Scientist: The target is an SH3 domain-containing protein from Nocardiopsis, possibly just one domain of it.

Target sequence: MRILQGAGAAACAAVLAMAPVQAAQAGEPVCEQVASARDSTGATLWIETCDPYAVRAGGENLAPGATVVLREAGKGMYLAEATVAEGEDWAVTEYWSGYVGYGEDRPYGHVATVDIGDGNELILRDF

Starting minibinder: LILKEITDEQIEELYNKFKSDEDPYVNIYKKTDDDGDSYEVAVFYDEDDNILGAFTDDGEEVEAL

In silico complex, binder last:
């Protein structure tokens, strides 16, 4: 049984049901949010994947200057990052698609992090 | 680079401690102390975002964030 990390945030982060997620059509590329978390300060963090193999992370209600970082789960290899720009409260990384063609050599998951203040980082795993 | 991670099994064990609170949620944080050393803490919340408890990967209860 997996306990949803930040389960309330996932529900609250119907963060843009208008986000470009296509539900379940056979034969079309599927991008879906595969993990999300909400901190008690209201900050959110999420991971999105698309077929065949693209991944990114993002967050909302973030502190100024906070950085969303995306890494692969195995060796912790850095994949992408995005920093909240001055005057904004969100960040979204570029898609990482360096796994295209990896097949079973693809790492088993991803880890996203974001600084939420006071020396604490929120950690989100999609596995 | 590679942090020791709190596992799903550890989270499930801790969650059962709070299951009477109906649908608690958990966040995992990396805390960095004054010496620059980092460790993970799982923090459990109730539906109103009140902290129920916080635990290290050893299962030891600590003060939350």
């Amino acid at each position: 049984m997996r306990i949803l990390q930040g389960a309330g945030a996932a529900a609250c982060a119907a963060v843009l049901a208008m986000a470009p997620v296509q539900a379940a059509q056979a034969g079309e590329p599927v991008c879906e949010q595969v993990a999300s978390a909400r901190d008690s300060t209201g900050a959110t963090l999420w991971i999105e994947t698309c077929d065949p193999y693209a991944v990114r992370a993002g967050g909302e209600n973030l502190a100024p200057g906070a950085t969303v970082v995306l890494r692969e789960a195995g060796k912790g290899m850095y994949l992408a990052e995005a920093t909240v720009a001055e005057g904004e409260d969100w960040a979204v990384t570029e898609y990482w698609s360096g796994y295209v063609g990896y097949g079973e050599d693809r790492p088993y998951g991803h880890v996203a992090t974001v600084d939420i203040g006071d020396g604490n980082e929120l950690i989100l795993r999609d596995f | 680079l590679i942090l020791k991670e709190i596992t799903d099994e550890q989270i499930e064990e801790l969650y059962n401690k709070f299951k009477s609170d109906e649908d608690p949620y958990v966040n995992i944080y990396k805390k960095t102390d004054d010496d620059g050393d980092s460790y993970e803490v799982a923090v459990f919340y109730d539906e109103d975002d009140n902290i129920l408890g916080a635990f290290t990967d050893d299962g030891e209860e600590v003060e939350a964030l």

All structures and changes in binding here come from prediction, not measurement. What happens when the binder takes Tyr25→Ile, Val26→Leu and Lys30→Ala, all in its first strand?

Colleague: That mutant is predicted to bind worse. Positions 25 and 26 lose contact with target Gly6, including a backbone hydrogen bond. Ala30 keeps its backbone bond to target Glu121 but cannot form lysine's salt bridge with it. Any of these losses could matter. The starting design remains the template, the best so far and the basis for the next mutant.

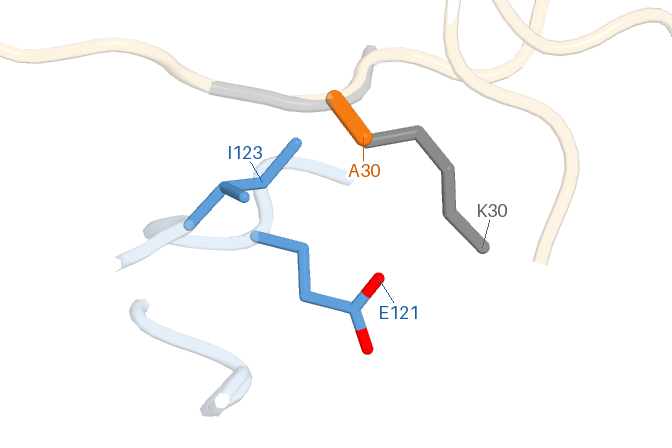
Binder Lys30→Ala beside target Glu121 and Ile123, with the old side chain gray, the new one orange and target residues blue. Here and below, any dashes link polar atoms that lie close in one sampled model; a bond that most other predictions lack is treated as absent in the text.

Scientist: What about Tyr29→Lys in that strand, with Glu5→Trp and Asp49→Val in the loops?

Colleague: It ranks far lower, and no reliable bound structure emerges. In the template, Tyr29 hydrogen-bonds to target Asp39 and lies against Ile116, Glu121 and Leu122, while binder Glu5 and Asp49 pair with target Arg125 and Arg38. The mutant changes all three anchors at once.

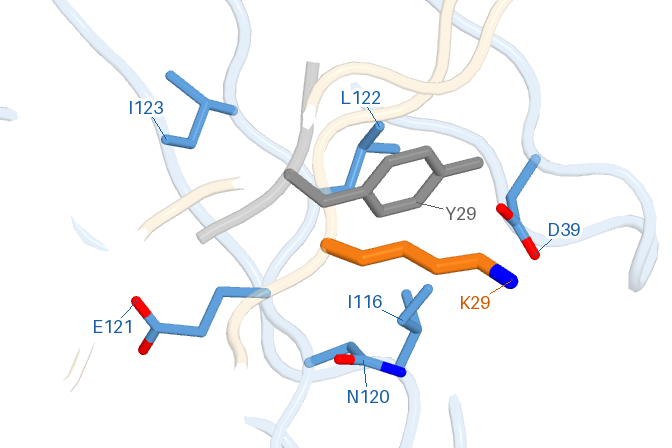
Binder Tyr29→Lys overlaid on the template's pose, near target Asp39, Ile116 and Leu122.

Scientist: And Ile28→Lys alone, in the first strand?

Colleague: Predicted binding is weaker. The backbone bond to target Ile123 survives, but isoleucine's packing against target Gln5 and Ile123 is gone. Lysine also brings a positive charge near target Arg125, so repulsion may add to the cost.

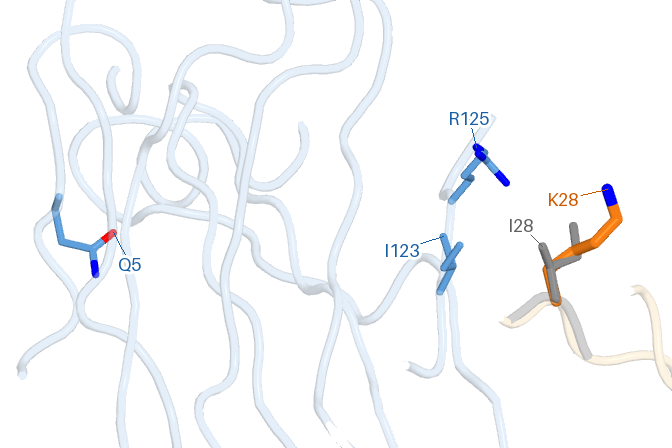
Binder Ile28→Lys with target Gln5, Ile123 and Arg125.

Scientist: How does Tyr29→Ile fare by itself?

Colleague: The calculation strongly disfavors it and cannot place the binder with confidence. Isoleucine has neither tyrosine's broad ring nor a hydroxyl to offer target Asp39, which suggests that hydrophobicity alone is not enough here.

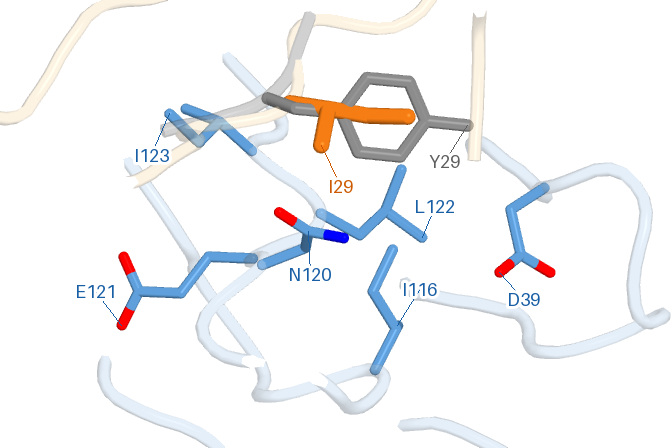
Binder Tyr29→Ile near target Asp39, Ile116 and Leu122.

Scientist: What does Lys30→Arg do?

Colleague: It is expected to enhance affinity. Arginine keeps the backbone bond and salt bridge to target Glu121 and the packing against target Ile123, while neighboring binder Lys31 gains contact with target Asn120. Its broader charged group may suit the glutamate better, though the contacts change little. Arg30 joins the template.

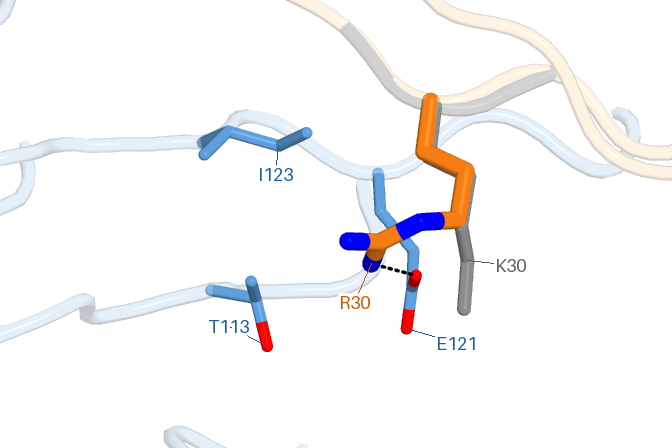
Binder Lys30→Arg with target Thr113, Glu121 and Ile123.

Scientist: Suppose that template takes Tyr29→His, Lys31→Ser and Asp49→Glu.

Colleague: Predicted binding is much weaker, with no dependable pose. Histidine's smaller, more polar ring may be a poor stand-in for tyrosine. However, the residues meeting target Asn120 and Arg38 change too, so the cause is not isolated.

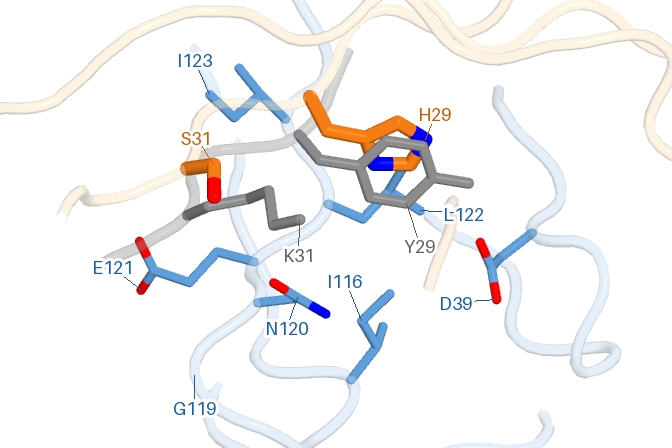
Binder Tyr29→His and Lys31→Ser overlaid on the template's pose, near target Asp39, Ile116 and Asn120.

Scientist: How about Lys31→His, with Glu40→Arg and Tyr45→Glu in the second strand?

Colleague: That ranks far lower, and its placement is uncertain. In the template, Glu40 rests against target Ile123 and forms a salt bridge with Arg125, so arginine could turn attraction into repulsion. Replacing Tyr45, which meets target Ser40, or Lys31 may also contribute.

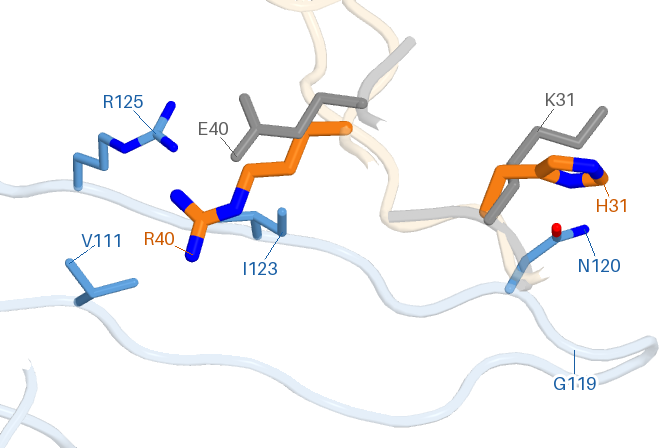
Binder Glu40→Arg and Lys31→His overlaid on the template's pose, near target Asn120, Ile123 and Arg125.

Scientist: And Lys31→Asn, Glu40→Tyr and Asp49→Trp?

Colleague: The combination is disfavored by the calculation. Asn31 gains a hydrogen bond to target Asn120, and the new rings lie against target Ile123 and Arg38, but the salt bridges from positions 40 and 49 disappear. The binder shifts, and its Arg30 loses contact with target Ile123. Aromatic packing apparently does not make up for these losses.

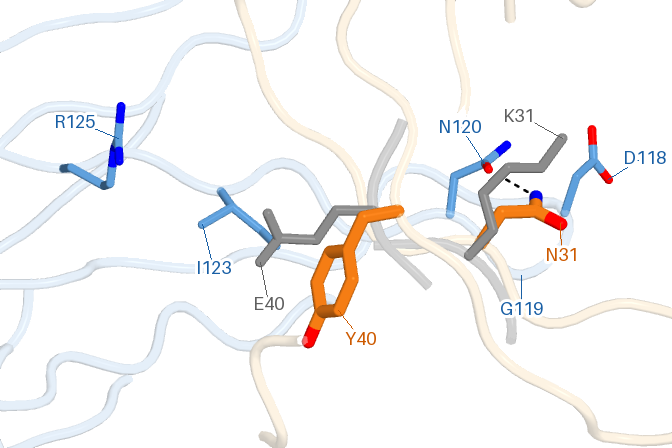
Binder Lys31→Asn and Glu40→Tyr near target Asn120, Ile123 and Arg125.

Scientist: What is the prediction for Tyr29→Arg?

Colleague: It is expected to reduce affinity sharply. Arginine forms a salt bridge with target Asp39 and a hydrogen bond to target Ser40, and it touches Ile116 and Asn120. Yet tyrosine's packing against target Glu121 and Leu122 is lost. I infer that the ring's fit matters more here than an extra charge pair.

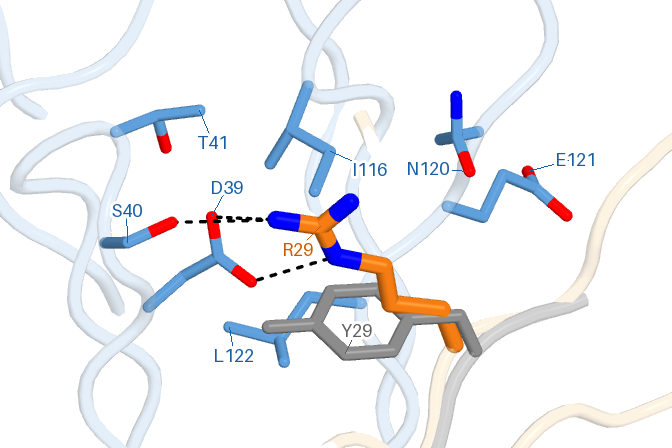
Binder Tyr29→Arg near target Asp39, Ser40, Ile116 and Leu122.

Scientist: What about Asp8→Lys in the first helix, with Asn27→Ala and Ile28→Leu in the first strand?

Colleague: This mutant is predicted to bind better. Ala27 sits against target Asp39, giving up asparagine's contacts with the target's Arg38 backbone and Leu122. Leu28 preserves the backbone bond and packing with target Ile123, and Lys8 only grazes target Phe127. Elsewhere, binder Glu5 gains a salt bridge with target Arg125 and binder Tyr25 meets target Arg38, though Lys31 leaves target Asn120. No substitution can take sole credit, and all three enter the template.

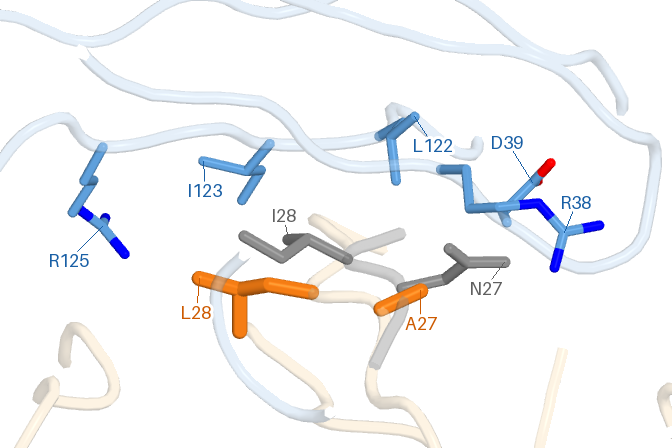
Binder Ile28→Leu and Asn27→Ala near target Arg38, Asp39 and Ile123, with the old binder overlaid on the new pose.

Scientist: From there, what follows from Tyr15→Trp in the helix, Ala27→Ser and Arg30→Asn?

Colleague: The mutant ranks lower. Asn30 offers target Glu121 a neutral hydrogen bond in place of a salt bridge, plausibly a poorer match. Ser27 bonds to the backbone of target Arg38, but binder Tyr25 loses its contacts with target Asp39 and Ser40. Position 15 has no lasting contact either way.

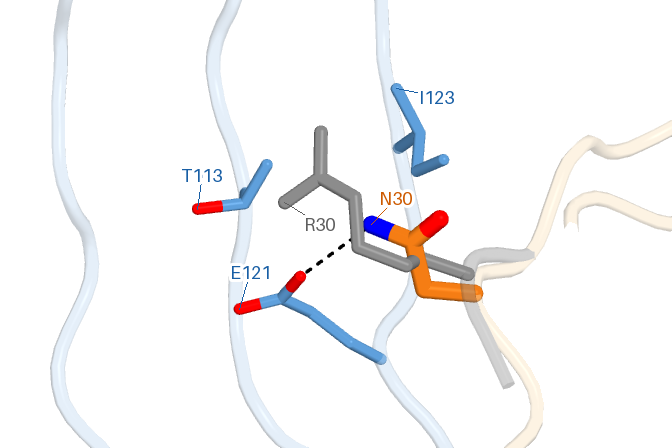
Binder Arg30→Asn with target Thr113, Glu121 and Ile123.

Scientist: And Ala27→Leu, Tyr29→Ile and Asp49→Glu together?

Colleague: They are strongly disfavored by the calculation, leaving no trustworthy pose. Tyr29→Ile is already very costly alone in the starting design and could suffice to explain this. Leucine might also crowd target Asp39, while the effect of lengthening the acid paired with target Arg38 cannot be separated out.

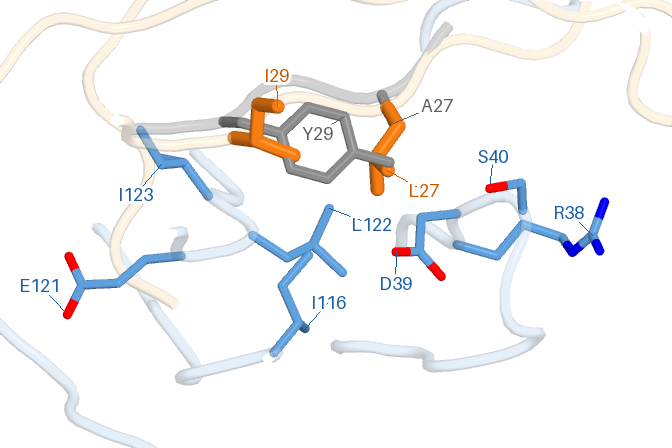
Binder Tyr29→Ile and Ala27→Leu overlaid on the template's pose, near target Arg38, Asp39 and Leu122.

Scientist: How do Tyr15→Leu, Val26→Ile and Ala27→Lys compare with the template?

Colleague: That mutant is predicted to bind far worse, and its bound arrangement is unresolved. In the template, Tyr15 has no steady partner and Val26 only brushes target Arg38. Suspicion therefore falls on lysine, which may not fit where alanine meets target Asp39, although the other substitutions could disturb the binder's fold.

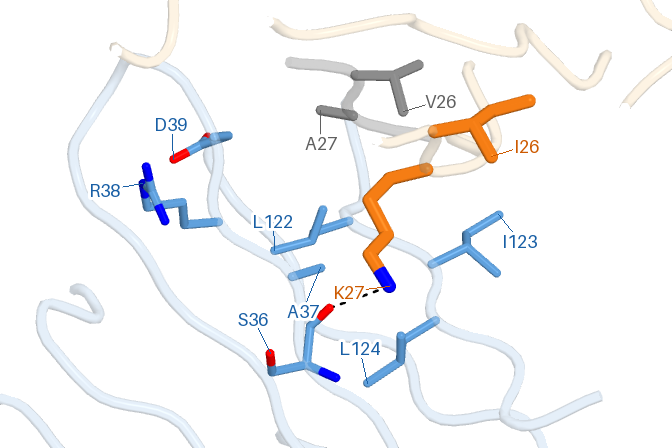
Binder Ala27→Lys and Val26→Ile near target Arg38, Asp39 and Leu122.

Scientist: What about Ile6→Leu, in the loop before the helix?

Colleague: It is expected to reduce affinity. Both side chains make only marginal contact with target Arg125, so the contacts do not explain the difference.

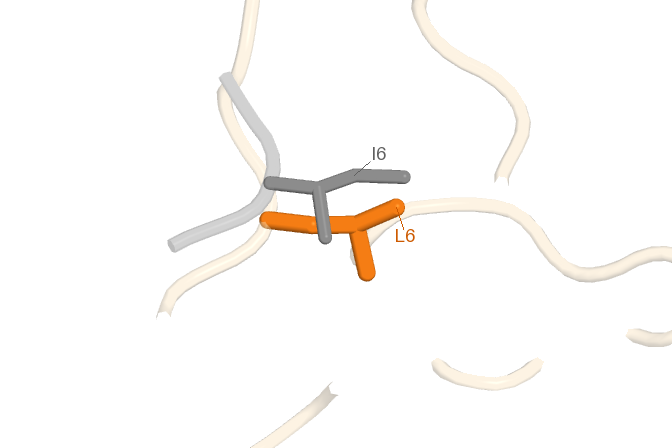
Binder Ile6→Leu, with no target residue close enough to show.

Scientist: And the loop substitutions Asp21→Val and Ile51→Val?

Colleague: Predicted binding is stronger, and both are carried into the template. Neither position steadily touches the target before or after. An effect on the binder's own shape is possible, but the interface offers no explanation.

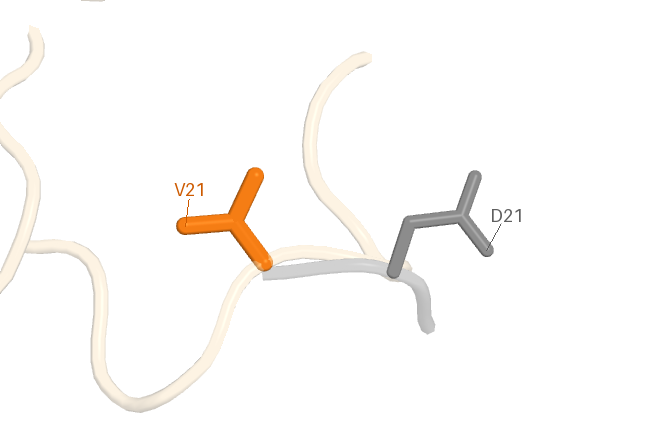
Binder Asp21→Val, with no target residue close enough to show.

Scientist: What happens with Glu5→Tyr, Thr32→His and Tyr45→Glu?

Colleague: The mutant ranks far lower and has no convincing pose. Tyrosine cannot reproduce Glu5's salt bridge with target Arg125, and Glu45 removes the ring beside target Ser40. Thr32, in the first strand, bonds to target Gly119 through its backbone, which histidine could in principle also do. Their separate effects are unknown.

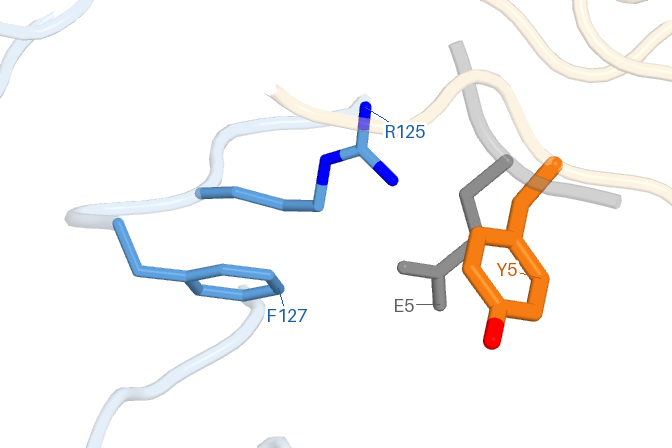
Binder Glu5→Tyr with target Arg125 and Phe127.

Scientist: How about Lys8→Phe, Arg30→Tyr and Glu40→Ala?

Colleague: Predicted binding is much weaker. Tyr30 keeps the backbone bond to target Glu121 and contact with Ile123, but the salt bridges from positions 30 and 40 vanish. Phe8 and Ala40 make no steady contact, and binder Leu28 stops packing against target Ile123. An added hydrogen bond from Thr32 to the backbone of target Gly119 seems too little to compensate.

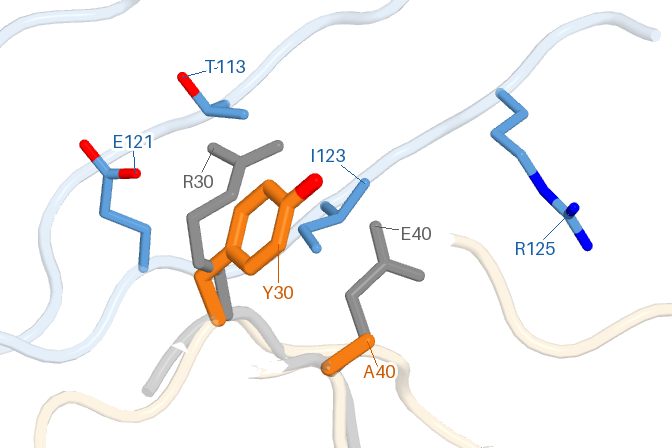
Binder Arg30→Tyr and Glu40→Ala near target Glu121, Ile123 and Arg125.

Scientist: And Asp57→Leu with Leu65→Val, both in loop regions?

Colleague: The pair is expected to reduce affinity greatly. Position 57 has no steady target contact in either form, and Val65 still meets target Asn120. Binder Leu28 again loses its packing against target Ile123, which hints at an indirect effect, but the local contacts do not explain so large a drop.

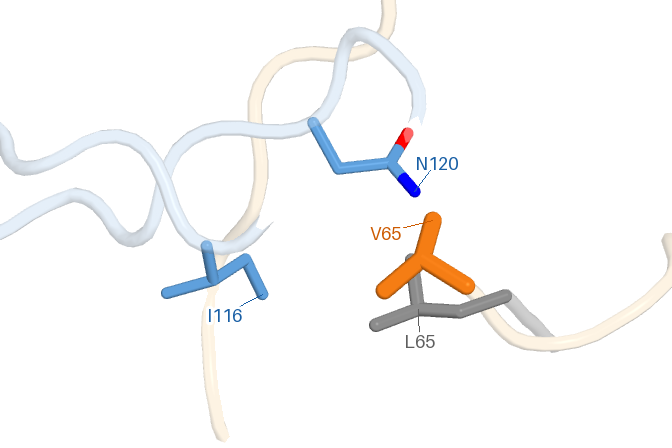
Binder Leu65→Val with target Ile116 and Asn120.

Scientist: Which design ranks highest overall?

Colleague: The template carrying Asp8→Lys, Asp21→Val, Asn27→Ala, Ile28→Leu, Lys30→Arg and Ile51→Val. It is predicted to bind far better than the starting design, and its interface is modelled with confidence.

Its sequence is: LILKEITKEQIEELYNKFKSVEDPYVALYRKTDDDGDSYEVAVFYDEDDNVLGAFTDDGEEVEAL

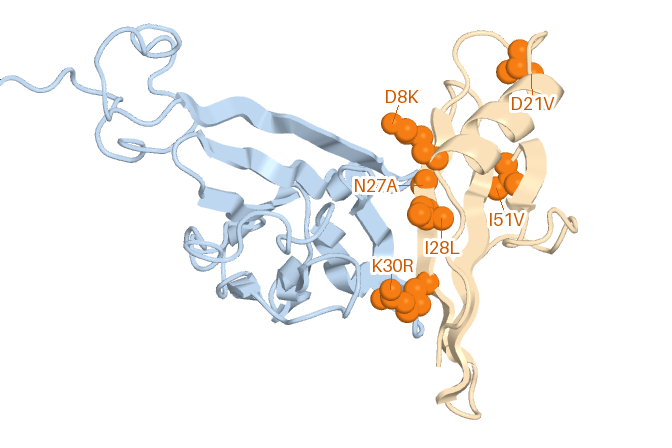
The final complex, with the target pale blue, the binder pale orange and side chains that differ from the start as orange spheres.

Scientist: So what does this target want from a binder?

Colleague: The predictions favor a binder strand that pairs with the target's backbone, with positions 28, 30 and 32 hydrogen-bonded to target Ile123, Glu121 and Gly119. The clearest side-chain preference is for binder Tyr29, which combines a hydrogen bond to target Asp39 with packing against Ile116 and Leu122. Position 28 favors a hydrophobic residue such as leucine or isoleucine against target Ile123. Position 30 favors a long positive side chain facing target Glu121, with arginine ahead of lysine.

Other preferences rest on combined substitutions and are less certain. They point to a small residue such as alanine at binder position 27, acids at 5 and 40 facing target Arg125, and aspartate at 49 facing target Arg38. Binder Tyr25 and Tyr45 cover the target's stretch from Arg38 to Ser40, and binder Leu65 meets target Asn120.

The predictions argue against replacing Tyr29, putting a positive charge at 28 or 40, adding bulk at 27, or trading salt bridges for neutral contacts. They also favor caution at positions with little or no target contact, where even isoleucine to leucine can weaken predicted binding.